# Tuning a minibinder against a haloacid dehalogenase

The target was a haloacid dehalogenase from Candidatus Falkowbacteria: MSKIKAVFFDFGNVIYLADQMIAYKEFAKFCQLSPEEVYEKIYLGKIEKIPDEGGSFEEFYEKSTLAIGANKTKLTPEKFRKVWCDIFLPYEGIEKILELMRPEIKKILVSNTNLIHWEGAMSRLPLIKKHFPDKNHQVLSFLVGKRKPNQLMWKEALEKAGCLPGEALFIDDLALFVFTYQHIFGGPGMVFNGRYDSINLLKNEFVYQGII

The starting design was a 94-residue minibinder: MKEIFEDAKEKAREYLEESPEVDEASLFLEQVIDKSGKRLVRVKIKRGEEEDGQDYLYDFDTAKLIDKNFDPKDTLFGSGGRLELKVSSPKRER

Folding the sequences together gives this model.
């Protein structure tokens, strides 16, 4: 078995818990759509791709409110930003796992995220700065300009880790992204969703891999 | 996902055999969720530069093909993007 030198962590539902439907339910109060239809227009319509790949909040706001037909008098840019940011859920156990990792193993975030969510998470979760302190530990889609499953996200993570793909374990809640890493790069991967999976599954995998 | 990918790859190879002059297909995979919360994988296979191609829908949990021609009016929610891969004719060296 290859010796692991780095772990690539997804951010949402792995390092923090969140439910984006919270935001869509709030947006639905300002338009004629159901929360599911808001999700369809903004997420499936790929408007979230704009901030996730470095586009401006202003463009995200304008295109989102246009797509859902929102009452912009009530759903102002400030309200929109607050609603978009207030999606975090309580999470137990993840920092203990990070603290148990062997110190020589590099931890890198590999995340489809946007500046609003990033700043919101940073302000709420001190563990992020502690365990992923700088750009050498962070591959963020809004800074890269591309999102998973674009290969550049993992290429940058491997460069920052200074290791081979077989030496980097990738953790993500989306099976397609784990499969992409495994298929394209040949590295090990684990599907894990902190909202539904026991934190002990993650711990046991880390013990098995020699990470703890 | 691996089982679904392997079945889709075989379908792409069979689709390529129908047009011997084309030696490569594009395989698109997207993890989606239907209205009931059922997890699915949408697969599209295109030979060369064709616009339409073949569409398939798989049950994510069982890896079984559900319906070769799914109905777009059923709302399908994507989970995180679409992966594009290339599949070549097995009779060609690379």
């Amino acid at each position: 078995m290859s010796k692991i030198k780095a772990v690539f962590f997804d951010f949402g539902n792995v390092i923090y818990l969140a439910d984006q439907m919270i935001a869509y339910k709030e947006f639905a109060k300002f338009c004629q759509l159901s929360p599911e239809e808001v999700y369809e227009k903004i997420y499936l319509g790929k408007i979230e791709k704009i901030p996730d790949e470095g586009g401006s909040f202003e463009e995200f706001y304008e295109k989102s409110t246009l797509a859902i037909g929102a009452n912009k008098t009530k759903l102002t840019p400030e309200k929109f930003r607050k609603v978009w940011c207030d999606i975090f859920l309580p999470y137990e156990g993840i920092e203990k796992i990070l603290e148990l990792m062997r110190p020589e193993i590099k931890k890198i975030l590999v995340s489809n995220t946007n500046l609003i969510h990033w700043e919101g998470a940073m302000s709420r979760l001190p563990l992020i700065k502690k365990h992923f302190p700088d750009k050498n530990h962070q591959v963020l889609s809004f800074l890269v300009g591309k999102r998973k499953p674009n290969q550049l996200m993992w290429k940058e993570a491997l460069e920052k880790a200074g290791c081979l793909p077989g030496e980097a374990l990738f953790i993500d809640d989306l099976a397609l992204f784990v499969f992409t890493y495994q298929h394209i790069f040949g590295g090990p991967g684990m599907v894990f969703n902190g909202r539904y999976d026991s934190i002990n599954l993650l711990k046991n995998e880390f013990v098995y891999q020699g990470i703890i | 996902m691996k089982e679904i990918f392997e079945d889709a790859k075989e379908k792409a190879r069979e689709y390529l055999e129908e047009s011997p002059e084309v030696d490569e297909a594009s395989l698109f995979l997207e993890q989606v969720i239907d209205k009931s919360g059922k997890r699915l994988v949408r697969v599209k296979i295109k030979r060369g530069e064709e616009e339409d191609g073949q569409d398939y829908l798989y049950d994510f949990d069982t890896a079984k093909l559900i319906d070769k021609n799914f109905d777009p009016k059923d709302t399908l929610f994507g989970s995180g993007g679409r992966l594009e891969l290339k599949v070549s004719s097995p009779k060609r060296e690379r």

Every structure and every effect on binding described here was computed, and none was measured.

The starting binder covered two areas of the target. One was a largely hydrophobic helix carrying A175, L176, F179, T180 and H183, with the loop residue P149 nearby. Binder residues M1, F5, F60, L83 and L85 rested on this surface, while binder Q31 hydrogen-bonded to the backbone of target L176. The other area, around target Y39, Y43 and L44, met the binder loop at F77 to G80.

Each variant was made from, and compared with, the best design so far, called the template.

## 1. Q31E and L83Y

Changing Q to E at position 31 and L to Y at position 83 gave a large predicted loss. Both positions lay on binder strands. Q31 had bonded to the target backbone, and L83 had nestled among target P149, L176, F179 and T180. The variant could not be placed reliably on the target. Tyrosine may have been too bulky for the leucine's space, but this pair alone could not assign blame.

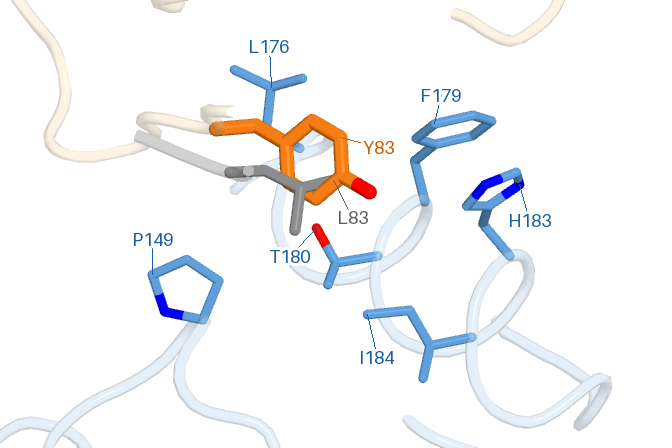
L83Y beside target P149, L176, F179 and T180, with the old side chain gray, the new one orange and target residues blue. Throughout, dashed lines are the polar contacts of just the one model drawn; only those that persist from model to model count as bonds in the text.

## 2. L83N

On its own, L to N at position 83 came out far behind in the prediction. Again no dependable binding arrangement emerged. Asparagine is close to leucine in size but polar, so the target patch around L176 and F179 probably needed a hydrophobic partner.

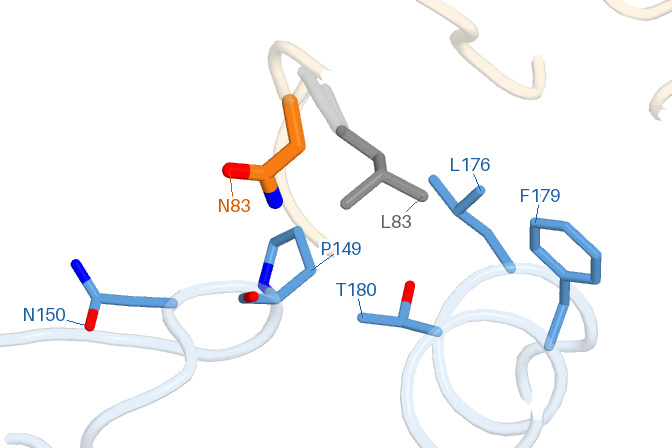
L83N, superimposed on the template's pose, near target P149, L176, F179 and T180.

## 3. Q31E and I33L

Pairing Q to E at position 31 with I to L at position 33 left predicted binding about level. Binder E31 kept the bond to the backbone of target L176, added one to that of A175, and lay against L174. Neither residue at binder position 33, on the same strand, touched the target consistently. Extra contacts thus brought no net benefit, and the template stayed unchanged.

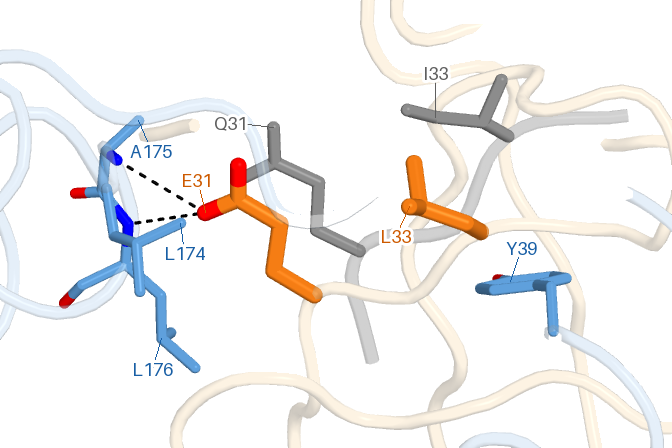
Q31E and I33L with target Y39, L174, A175 and L176.

## 4. F5L and F60S

The variant with F to L at position 5 and F to S at position 60 was predicted to weaken binding greatly. F5, in the binder's first helix, had leaned on target F179 and H183, and the binder loop residue F60 had covered target A175. No trustworthy pose remained. Removing both rings plausibly stripped hydrophobic cover from the target helix, though their separate shares were unknown.

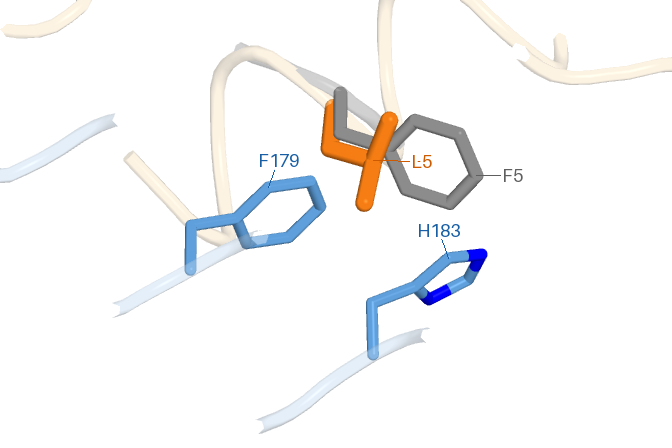
F5L, overlaid on the template's pose, beside target F179 and H183.

## 5. F77G and L85V

A predicted loss followed from F to G at position 77 with L to V at position 85. Binder F77 had reached target E36, Y39 and L44, whereas glycine only grazed L44. On the binder's fourth strand, the shorter valine gave up steady contact with target H183, and binder M1 also lost target A175. Both mutations removed packing surface, so either could have contributed.

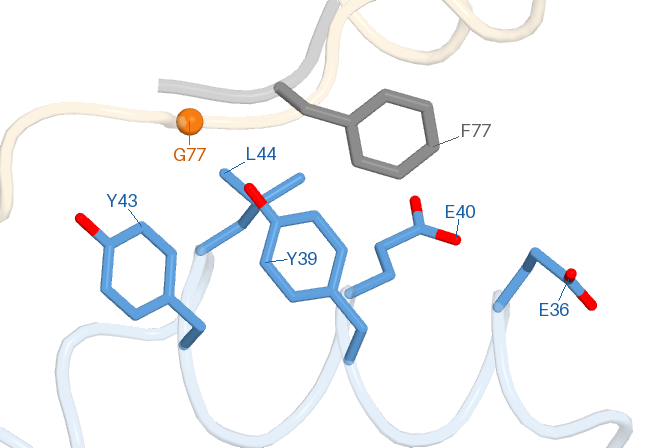
F77G facing target E36, Y39, E40, Y43 and L44.

## 6. E30K and R82K

With E to K at position 30 and R to K at position 82, the variant came out behind in the prediction. The binder's strand residue E30 had only brushed target L176, as its loop residue R82 had target P149. These faint contacts did not explain the loss, and the new pose was too uncertain to interpret. The charge reversal at position 30 was one possible cause.

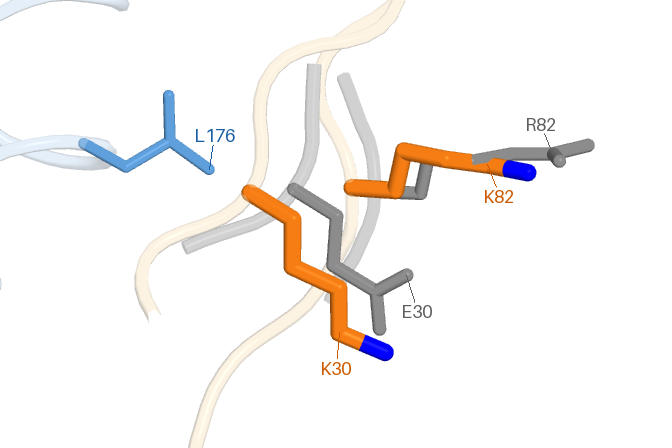
E30K and R82K shown with target L176.

## 7. G80N

The single mutation G to N at position 80 was predicted to strengthen binding greatly. The backbone of binder G80 had hydrogen-bonded to target Y43, and the asparagine instead settled against target L174. In the same binder loop, L76 gained contact with target L44, while S79 lost its backbone bond to target Y43.

Replacing glycine adds a side chain and restricts the backbone, so the loop may have become better seated despite the lost hydrogen bonds. This variant became the template.

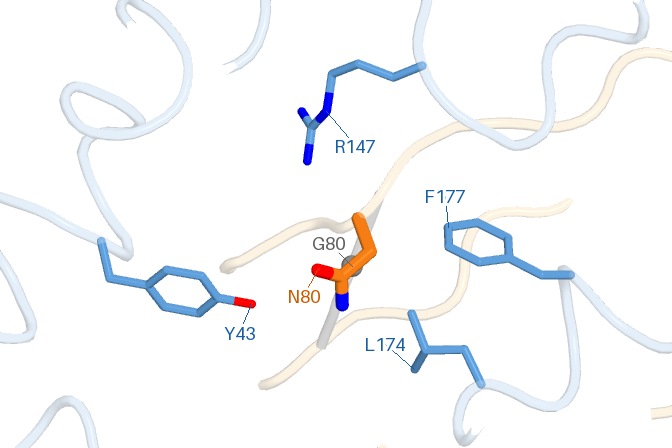
G80N among target Y43, R147, L174 and F177.

## 8. Q31E and V32A

Combining Q to E at position 31 with V to A at position 32 produced a predicted loss. Binder E31 touched target L176 and bonded to its backbone just as Q31 had, and position 32 had no lasting target contact before or after. The contacts therefore offered no explanation. Valine favors strands more than alanine does, so the binder's own fold may have suffered.

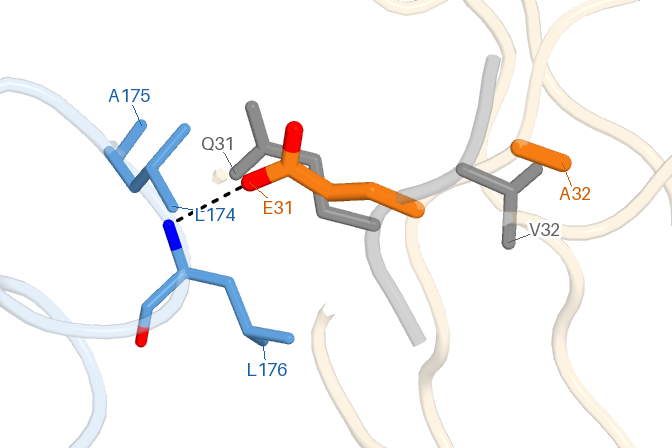
Q31E and V32A near target L174, A175 and L176.

## 9. I33L

Tried alone, I to L at position 33 was predicted to weaken binding. Binder I33 had skimmed target Y39, Y43 and L44, while leucine made no steady contact. Isoleucine's branching close to the backbone may have suited this strand better. In variant 3, E31 might have offset such a cost, although that template differed.

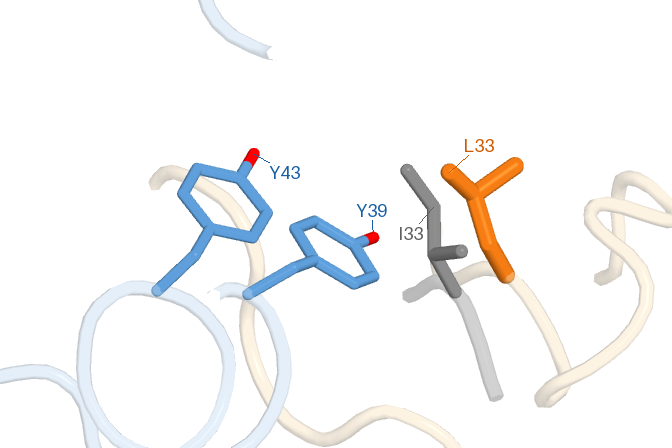
I33L shown with target Y39 and Y43.

## 10. L83Y

By itself, L to Y at position 83 fell far behind in the prediction. Binder L83 had fitted against target L176, F179 and T180, and with tyrosine no reliable placement was found. This mutation could therefore have been enough to account for variant 1. Taken with the asparagine result, it suggested that this spot tolerated neither a small polar side chain nor a large ring with a polar tip.

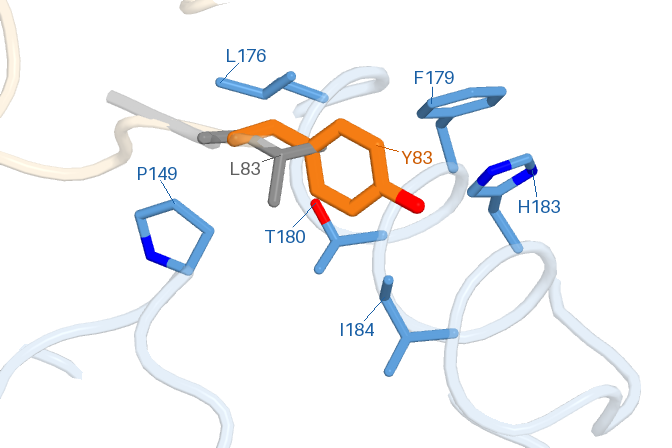
L83Y, laid over the template's pose, beside target P149, L176, F179 and T180.

## 11. Q31E and R82E

Together, Q to E at position 31 and R to E at position 82 yielded a predicted gain. The binder shifted, and E31 lay against target L174 and A175 while bonding to the backbones of A175 and L176. Backbone NH groups at the start of a helix often lack partners, which makes a carboxylate a plausible match there. Binder E82, like the arginine before it, only grazed target P149.

In the new pose, binder L29 met target L176, binder E30 formed a salt bridge with target K46, and binder R39 bonded to the backbone of target D173. Binder L76 and N80 let go of target L44 and L174, respectively. Since Q31E had fared differently with other partners and neither mutation was isolated, the credit belonged to the pair. Both joined N80 in the template.

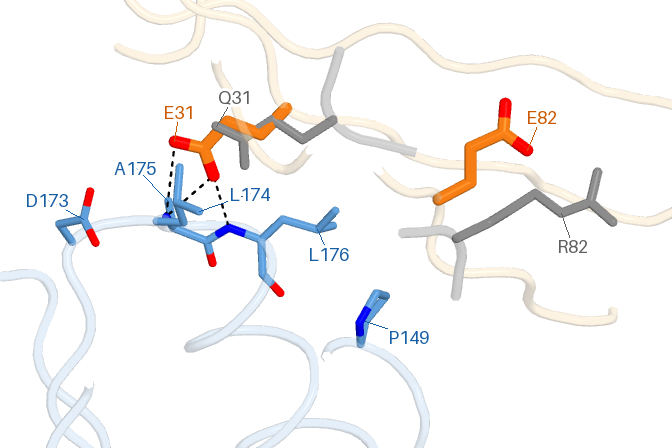
Q31E and R82E with target P149, D173, L174, A175 and L176.

## 12. R39E

Reversing a charge, R to E at position 39, brought a large predicted loss. From the binder's second strand, R39 had bonded to the backbone of target D173 and rested on A175, but glutamate held no steady contact. It cannot donate a hydrogen bond to a backbone carbonyl, and the acidic D173 may have repelled it.

The pose also moved. Binder E31 traded packing against target L174 for L176, and binder L29 and K73 lost target L176 and E40, respectively.

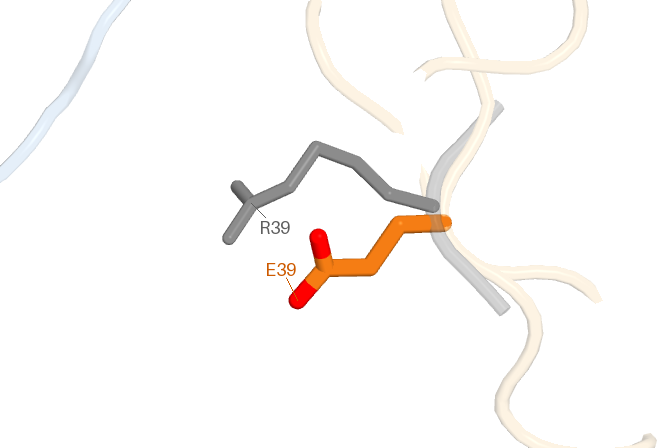
R39E, with the old binder superimposed on the new pose and no target residue near enough to draw.

## 13. E31M and S79A

Mutating E to M at position 31 and S to A at position 79 was predicted to weaken binding sharply. Binder M31 touched target L176 but lacked glutamate's bonds to the target backbone. Binder S79 had lain against target F177, whereas A79 bonded through its backbone to target Y43.

Binder R39 also lost its bond to target D173, and binder L76 and F77 came away from target Y39 and Y43, respectively. Losing the polar grip on the start of the helix was a likely cause, but the loop mutation could not be excluded.

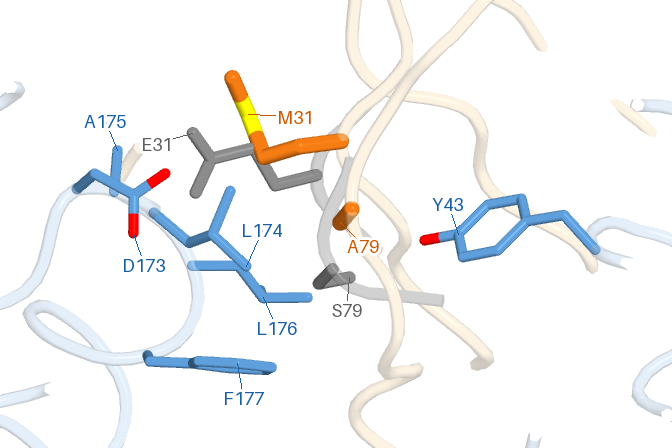
E31M and S79A near target Y43, D173, A175, L176 and F177.

## 14. R39Y and T75I

The variant carrying R to Y at position 39 and T to I at position 75 came out far behind in the prediction. The new tyrosine bonded to the backbone of target L176 instead of D173. In the binder loop, I75 lacked even threonine's glancing contact with target Y39 and L44.

The binder shifted, with K73 losing target E40 and F77 losing target Q20 and Y24. Both replacements of binder R39 had now removed the D173 bond and displaced the pose, suggesting that arginine helped orient the binder, though T75I may have contributed here.

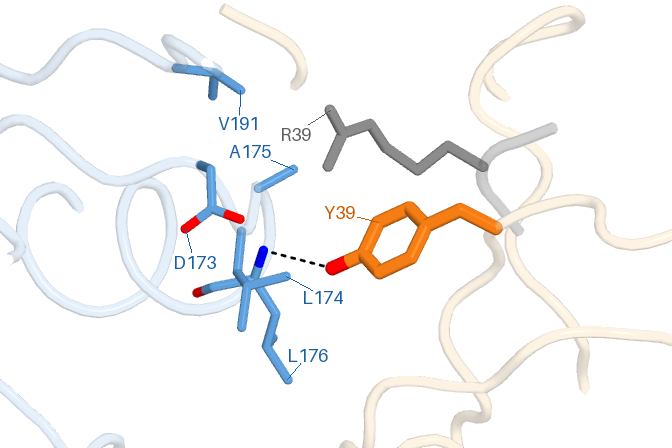
R39Y beside target D173, L174, A175, L176 and V191.

## 15. G81E and L85A

Introducing G to E at position 81 and L to A at position 85 led to a large predicted loss. The binder loop residue G81 had lightly touched target K46 and L176, and binder L85 had covered target H183. The variant had no well-defined pose. Glutamate may have strained the loop, or alanine may have been too short to reach H183, as valine apparently was in variant 5.

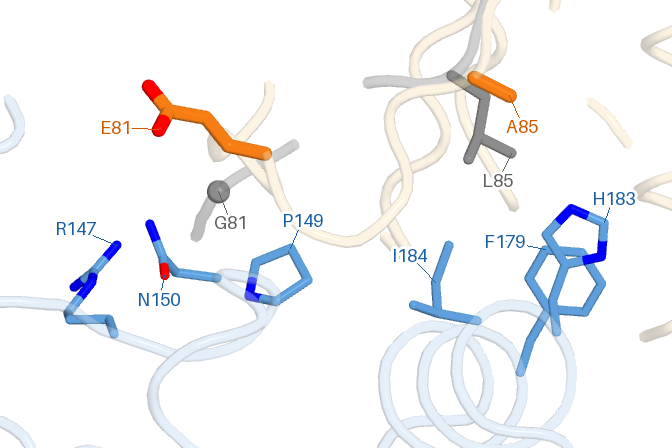
G81E and L85A, overlaid on the template's pose, with target R147, P149, F179 and H183.

## The final design

Variant 11, carrying Q31E, G80N and R82E, was the best overall: MKEIFEDAKEKAREYLEESPEVDEASLFLEEVIDKSGKRLVRVKIKRGEEEDGQDYLYDFDTAKLIDKNFDPKDTLFGSNGELELKVSSPKRER

It came out far ahead of the start in the prediction, with a confidently modelled interface. In its pose, binder N80 lay against target Y43, hydrogen-bonded to target K46, and bonded through its backbone to target R147.

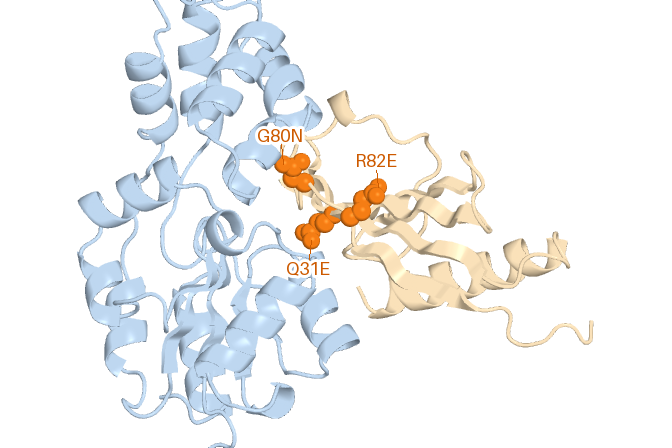
The final complex, with the target pale blue, the binder pale orange and side chains that differ from the start as orange spheres.

## What this target wants from a binder

The predictions favored hydrophobic cover over the target helix from A175 to H183. The clearest case was leucine at binder position 83, where both asparagine and tyrosine caused large predicted losses. Binder F5, F60 and L85 also appeared worth keeping, as did aromatic F77 against target Y39 and Y43, although that evidence came from paired mutations.

Around target D173 to L176, the predictions favored side chains that could bond to the backbone: arginine as a donor at binder position 39 and, alongside E82, glutamate as an acceptor at position 31. They strongly preferred asparagine to glycine at loop position 80, and the best design placed acidic E30 opposite target K46.

They argued against shrinking the hydrophobic anchors, replacing binder R39 and, less certainly, reversing the charge at position 30. Even conservative changes to strand residues with little target contact, such as I33L, could carry a predicted cost.